The target is a bacterial VOC domain-containing protein.

Target sequence: MLKEMHHTGLSVSDMERSIELYRDILGMEVEWDATVEGIPEFGTIIGLPGVRERIVMLRLNNCRIELFQFYKPKGKKLNRRQCDLGYMHVAFLVDELDEICRKLTEKGIEFYSKAEDLGVFKVIFFKGFDGETIELMLPLMKKR

Starting nanobody, numbered sequentially along the chain: EVQLVESGGGLVQAGGSLRLSCVASGITPVPPFMAWYRQPPGNERDWVATIIGENNTAADSVKGRFTVSRDNAKNTLYLQMNSLEPEDTATYYCWDFDRDIWGQGTLVTVSS

Structure prediction before any mutation:
Amino acid sequence: MLKEMHHTGLSVSDMERSIELYRDILGMEVEWDATVEGIPEFGTIIGLPGVRERIVMLRLNNCRIELFQFYKPKGKKLNRRQCDLGYMHVAFLVDELDEICRKLTEKGIEFYSKAEDLGVFKVIFFKGFDGETIELMLPLMKKR
Amino acid sequence: EVQLVESGGGLVQAGGSLRLSCVASGITPVPPFMAWYRQPPGNERDWVATIIGENNTAADSVKGRFTVSRDNAKNTLYLQMNSLEPEDTATYYCWDFDRDIWGQGTLVTVSS
Repeated sequence: MLKEMHHTGLSVSDMERSIELYRDILGMEVEWDATVEGIPEFGTIIGLPGVRERIVMLRLNNCRIELFQFYKPKGKKLNRRQCDLGYMHVAFLVDELDEICRKLTEKGIEFYSKAEDLGVFKVIFFKGFDGETIELMLPLMKKR
Repeated sequence: EVQLVESGGGLVQAGGSLRLSCVASGITPVPPFMAWYRQPPGNERDWVATIIGENNTAADSVKGRFTVSRDNAKNTLYLQMNSLEPEDTATYYCWDFDRDIWGQGTLVTVSS
């Protein structure tokens, strides 16, 4: 029986750059950081024999993102559209958009559009440094 | 039952060295994926260093000064702390990733 969703895994090309995005801009905390080499079980469980990787677990409240940088084998960036099959995005609630989006822009982050007012939420989607899609959701009404 | 017990804490002058031990009981050898955390007085617990197999990774604040090692014959994980600074004052905990269990901690106080 499933108990709870523990984390989302993301493969990244440059761990320090991704930590800057998720920790320094988005406000997550490093829960742990580990390098894996010469441990057959870690390669076997993900179908990559002989893996050499760095794994960083980031946490925000009860939410986790697990970043993987693969040194061996190296992954390649895929040009995926939002309609292509598989995982689409991860979403965060935020209490403001202007400062976060300004910081993201300064770091060269690509947005799919301007922020859009959808009634209950103002939303914006962006592409992380390795093509992962992130949604930011700002609640607009405080009548609840 | 698997238990972790830290020891080796104490009072040390800035610039000094200290080696902490984490003895695992109820399992041999010591688990392959272990970490050290520290909780400074009045603050939250911070990650310090991780060991998986033979691989060490340390937080930027302690990189080059702290090293994790293990001795499977003694069923013990170590944290070697060199060039200690007052900011290193904290209770230090070892952590077993697979079982998500913690030791009770050992206090390190670094004086000026």

Nothing here is measured in a lab: every structure and every outcome comes from a computer model.

## Mutant 1: G53L

In the starting nanobody, our first working design, G53 of CDR2 only grazes the target's I39. What does G53L do?

Prediction: The replacement is computed to be unfavorable, and G53 stays. The model finds no reliable pose for the mutant. Leucine may need more room than this spot offers, or the loop may depend on glycine's backbone freedom.

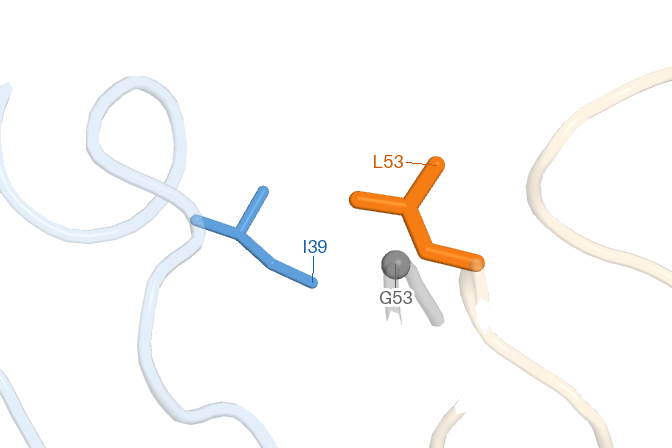
G53L beside target I39, with the old side chain in gray, the new one in orange and target residues in blue. Each close-up shows one of several predicted models, with close polar atoms joined by dashes; the text counts only contacts that most of the models share.

## Mutant 2: F33L + F97L

The binder's F33, in CDR1, rests against target W32 and A34, while F97, in CDR3, also meets W32. How does F33L + F97L compare?

Prediction: It scores below the working design and cannot be placed with confidence. Leucine is hydrophobic but lacks a flat ring to lay against tryptophan, which may matter at either position or both.

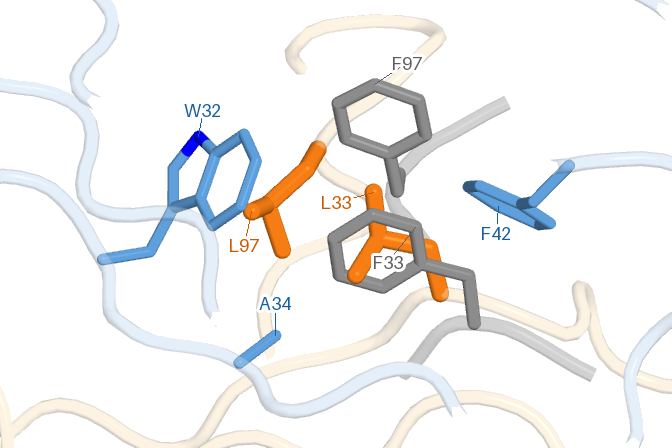
F33L + F97L with target W32, A34 and F42.

## Mutant 3: F33Q

What happens if F33Q alone puts an amide where the binder's ring meets target W32 and A34?

Prediction: The mutant ranks lower, and its pose is uncertain. A flexible, polar glutamine is probably a poor partner for these largely nonpolar side chains.

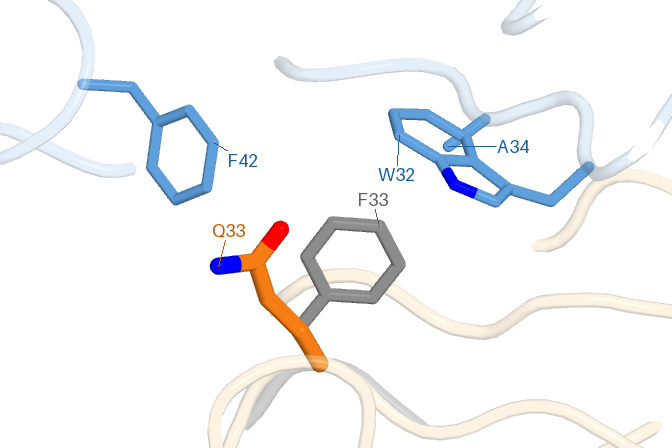
F33Q, overlaid on the working design's pose, with target W32, A34 and F42.

## Mutant 4: F33L + N55K

Binder F33 lies on target W32 and A34. N55, in CDR2, leans on target T35 and hydrogen-bonds to the backbone of E37. What is the effect of F33L + N55K?

Prediction: The pair is predicted to destabilize the complex, and no dependable pose emerges. Lysine might be drawn to the acidic E37, but asparagine's bond is to the backbone, where reach and geometry count. The lost ring at 33 could equally be responsible.

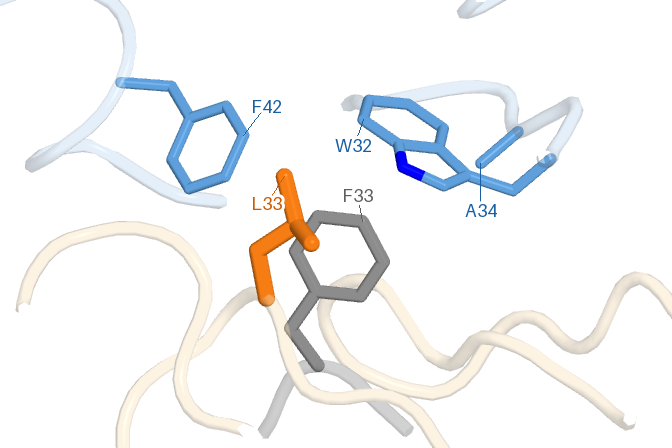
The F33L replacement with target W32, A34 and F42.

## Mutant 5: W95F

W95, in the binder's CDR3, sits against target W32. How does the smaller ring of W95F fare?

Prediction: It is predicted to be tolerated, ranking about level with the working design, which keeps W95. F95 makes no consistent contact with the target, and binder F33 loses its contact with target A34. The packing at 95 therefore seems to contribute little.

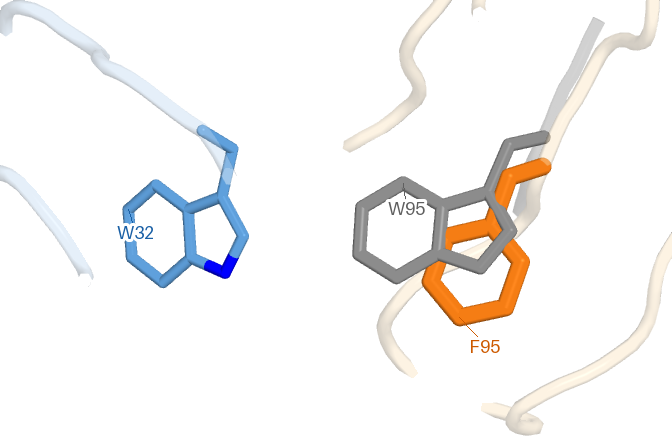
W95F next to target W32.

## Mutant 6: I52V

The binder's I52, in CDR2, nestles against a hydrophobic patch formed by target A34, I39 and F42. What comes of trimming it by one carbon with I52V?

Prediction: I52V is computed to be favorable and enters the working design. V52 only brushes target A34, T35, V36 and I39. Such light contacts do not explain the gain.

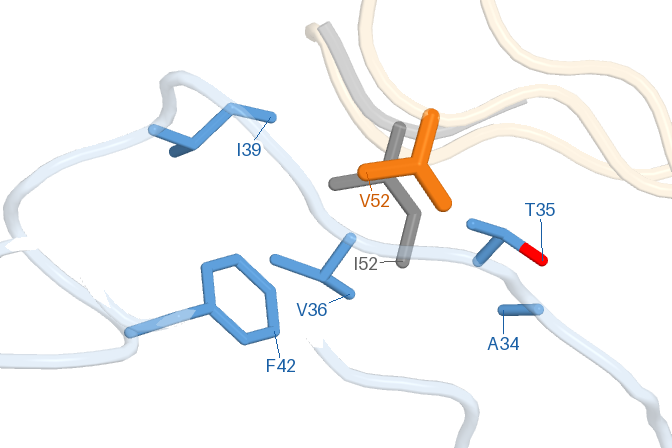
I52V among target A34, T35, V36, I39 and F42.

## Mutant 7: T57R

At the start, T57 in the binder's CDR2 hydrogen-bonds to target T35, but in the working design it simply rests on target D33. What does T57R do beside this acidic residue?

Prediction: The mutant scores far below the working design, with no trustworthy pose. A salt bridge to D33 is conceivable, but arginine may be too long for a site so close to the target strand. The target's nearby R54 could also repel it.

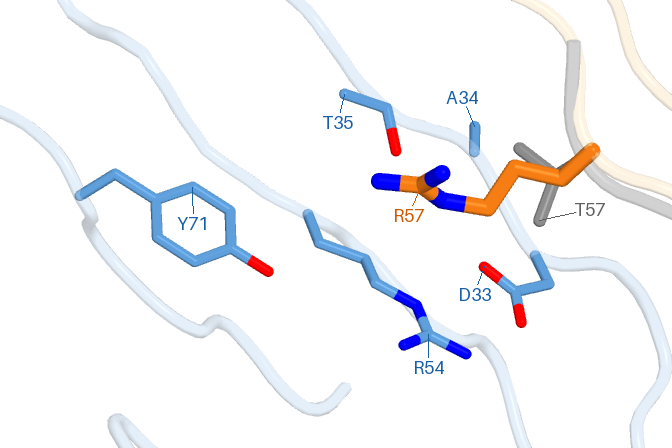
T57R, overlaid on the working design's pose, with target D33, A34, T35 and R54.

## Mutant 8: V52L + T57N

Binder V52 skims target A34, T35, V36 and I39, and T57 lies against target D33. Where does V52L + T57N rank?

Prediction: It ranks far higher, and both replacements are carried forward. L52 packs against target A34, V36, I39 and F42. N57 hydrogen-bonds to target D33, T35 and the T35 backbone, and also lies against D33 and A34. Elsewhere, binder F33 gives up a contact with target F42, and binder D60 comes near the like-charged target E16.

Leucine plausibly fills the hydrophobic patch while asparagine's amide, both a donor and an acceptor, secures the polar strand. Because they arrive together, neither can take the credit alone.

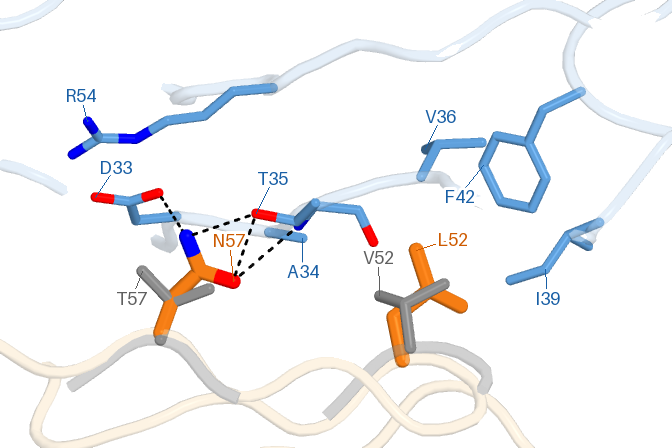
V52L + T57N with target D33, A34, T35, V36, I39 and F42.

## Mutant 9: F33Y

Binder F33 still sits on target W32 and A34. What follows when F33Y adds a hydroxyl to its ring?

Prediction: F33Y is predicted to be highly damaging, and the model cannot settle on a pose. An aromatic ring alone appears insufficient. The hydroxyl may crowd the site or be buried without a hydrogen-bond partner.

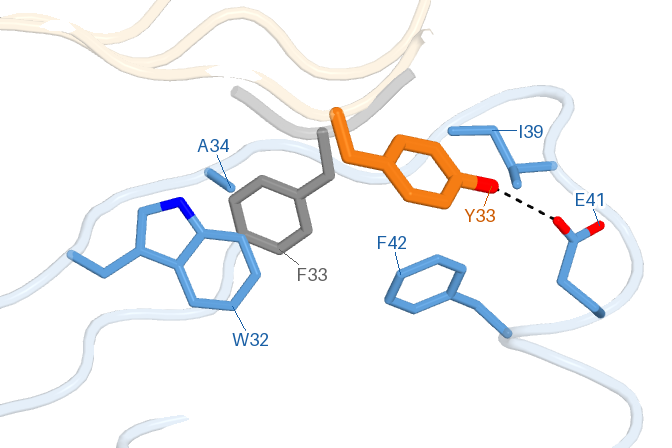
F33Y with target W32, A34, I39, E41 and F42.

## Mutant 10: L52I + G53H

The binder's L52 covers target A34, V36, I39 and F42, and G53 is just within reach of I39. How does L52I + G53H perform?

Prediction: The combination is computed to be strongly unfavorable. H53 does pack against target I39, but I52 keeps only A34 and I39, losing V36 and F42. Isoleucine's branching may fit the patch less well, or histidine may displace the loop.

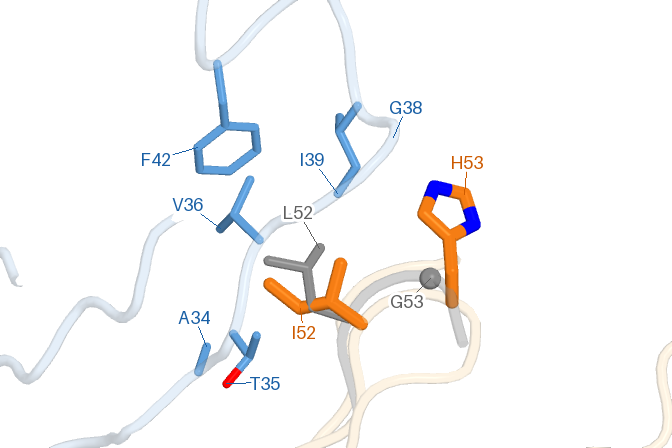
L52I + G53H with target A34, V36, I39 and F42.

## Mutant 11: T50D + F97P

T50, in the binder's CDR2, hydrogen-bonds to the backbone of target D33 and presses on D33 and A34. Binder F97 meets target W32. What is expected of T50D + F97P?

Prediction: The mutant ranks far lower and has no reliable pose. Aspartate would put a negative charge beside the target's D33, while proline removes a ring contact and constrains the CDR3 backbone. Either could account for the drop.

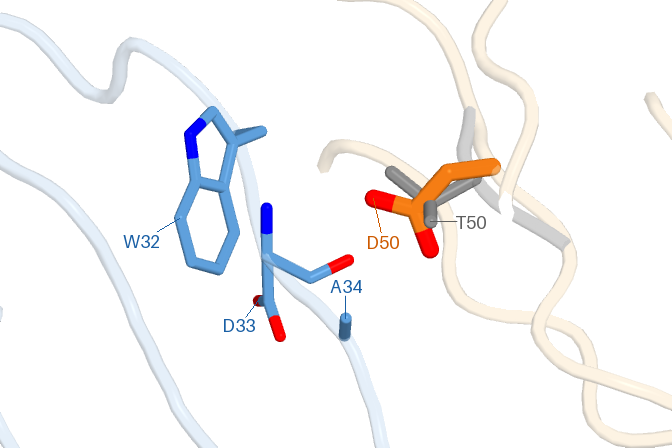
The T50D replacement, overlaid on the working design's pose, with target W32, D33 and A34.

## Mutant 12: T50V + F97Y

T50V + F97Y exchanges a hydroxyl for a methyl where the binder bonds to the backbone of target D33, and adds a hydroxyl to the ring that touches target W32. How does it score?

Prediction: It scores far below the working design. Y97 still lies on target W32, but V50 loses the hydrogen bond and touches only A34. Binder N57 picks up a bond to the D33 backbone, while losing its packing on D33 and A34 and its bond to the T35 backbone. These shifts suggest that threonine's hydroxyl helps organize the polar contacts, although F97Y may share the blame.

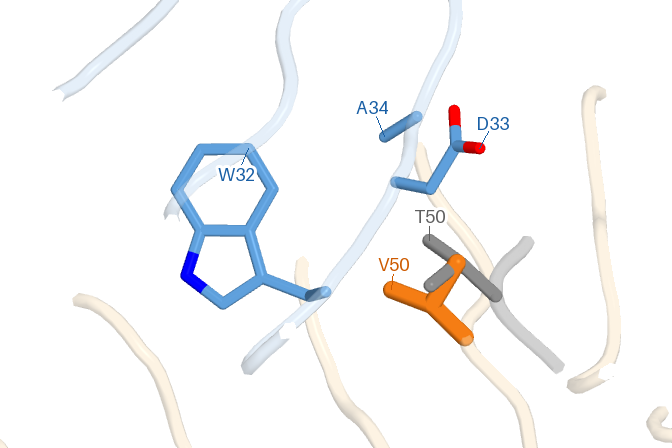
The T50V replacement with target W32, D33 and A34.

## Mutant 13: F33Y + N55D

Binder F33 contacts target W32 and A34, while N55 touches target T35 and bonds to the E37 backbone. What does F33Y + N55D bring?

Prediction: It is predicted to destabilize the complex severely, leaving the pose unresolved. Aspartate near the target's E37 may be repelled, but F33Y already causes a large drop by itself, so little can be concluded about N55D.

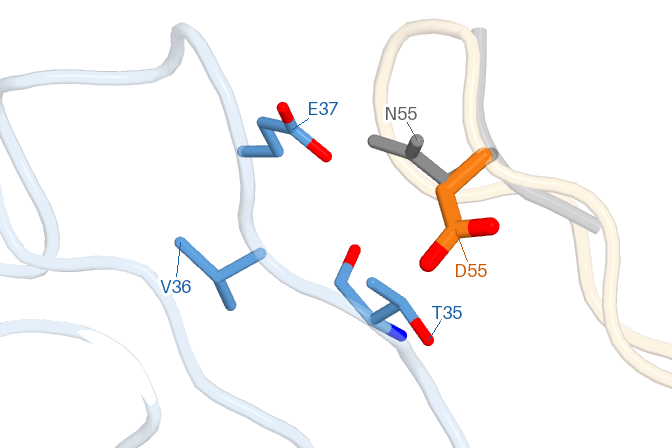
The N55D replacement, overlaid on the working design's pose, with target T35, V36 and E37.

## Mutant 14: G53I + N55G

G53I + N55G adds a side chain where the binder grazes target I39, and removes one where it meets target T35 and the E37 backbone. What is the net effect?

Prediction: The exchange is computed to be very unfavorable, and no convincing pose is found. As with leucine and histidine, bulk at 53 accompanies a decline, perhaps through crowding. Losing asparagine's contacts at 55 may contribute too.

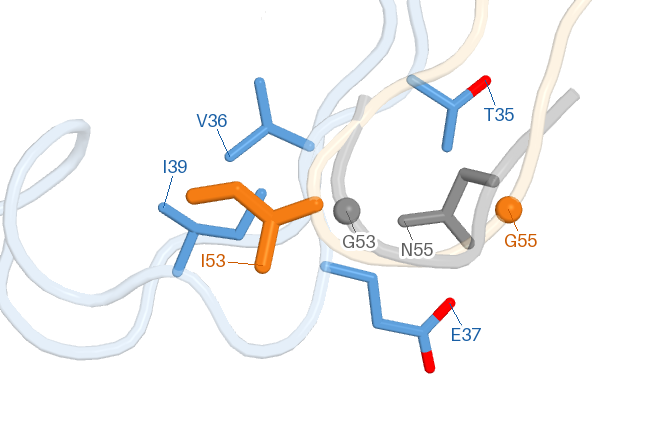
G53I + N55G, overlaid on the working design's pose, with target T35, V36, E37 and I39.

## Mutant 15: F33L

So far F33L has appeared only in pairs. What does it do by itself, replacing the binder's ring on target W32 and A34?

Prediction: On its own, it ranks far lower than the working design. L33 loses target W32 and makes only glancing contact with A34. Leucine apparently cannot match the reach and flat face of phenylalanine.

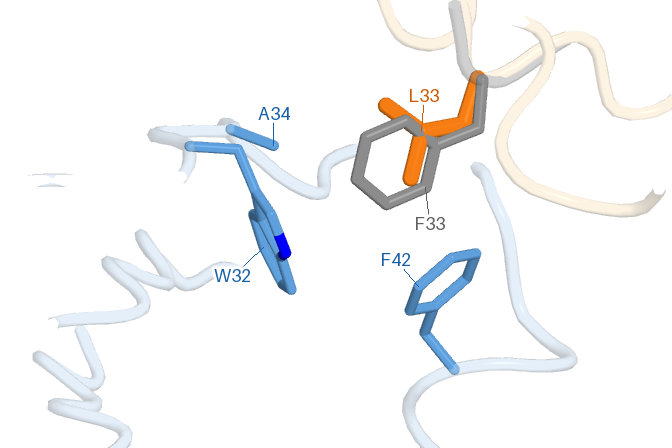
F33L with target W32, A34 and F42.

## Mutant 16: N57G

The binder's N57 hydrogen-bonds to target D33 and T35 and lies against D33 and A34. What happens with N57G?

Prediction: The replacement is predicted to be very damaging, and the binder's placement becomes uncertain. Glycine offers no side chain for bonding or packing and may loosen the backbone. This supports a role for N57, though it does not show how much of the earlier gain came from it.

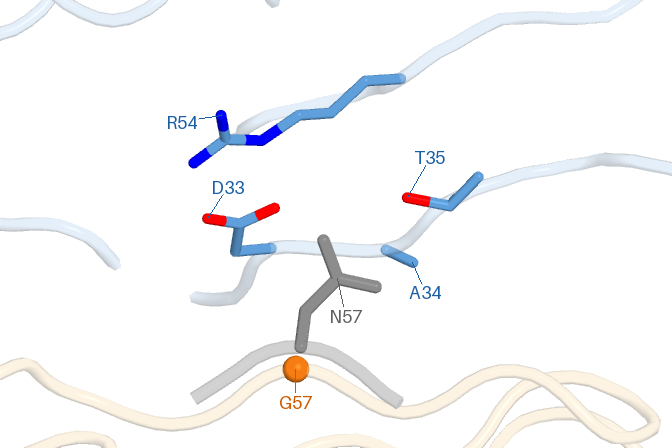
N57G with target D33, A34, T35 and R54.

## Mutant 17: F33P

How does F33P fare, with proline's compact ring replacing the binder's aromatic one against target W32 and A34?

Prediction: F33P scores far below the working design and yields no dependable pose. Proline probably falls short of W32, and it may also distort the end of CDR1.

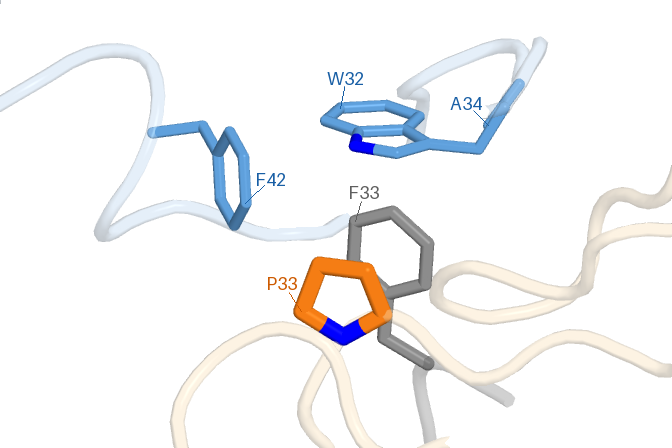
F33P with target W32, A34 and F42.

## What the predictions favor

The best design overall is mutant 8, which differs from the start by I52L + T57N. It ranks far higher than the starting nanobody, and its predicted interface is moderately confident.

Final sequence: EVQLVESGGGLVQAGGSLRLSCVASGITPVPPFMAWYRQPPGNERDWVATILGENNNAADSVKGRFTVSRDNAKNTLYLQMNSLEPEDTATYYCWDFDRDIWGQGTLVTVSS

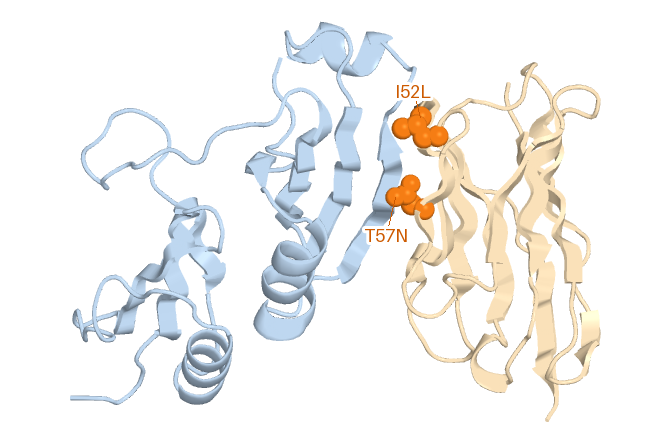
The final complex, with the target in pale blue, the binder in pale orange and the side chains that differ from the start as orange spheres.

The predictions favor a binder that follows the target strand from V30 to T35, combining hydrophobic packing with short, neutral hydrogen-bonding side chains. Target W32 and A34 call for phenylalanine at binder position 33, where leucine, glutamine, tyrosine and proline all rank lower. Binder F97 and W95 also meet W32. Position 97 is changed only in pairs, and 95 tolerates phenylalanine.

In CDR2, the favored arrangement is leucine at 52, against target A34, V36, I39 and F42, together with asparagine at 57, bonding to target D33 and T35. T50 and N55 bond to the target backbone at D33 and E37 and seem worth keeping, though neither is tested alone. Position 53 fares best as glycine.

The framework contributes W47, lying along target V30 to D33, Y37, bonded to the E31 backbone, and D60, in a salt bridge with target R23. Binder E44 and D60 also sit near the like-charged target E29 and E16, respectively, but no mutant probes these positions.

The predictions argue against replacing F33, adding bulk at 53, or putting arginine or glycine at 57. Although this target surface is acidic, neither mutant that adds a positive charge is predicted to help.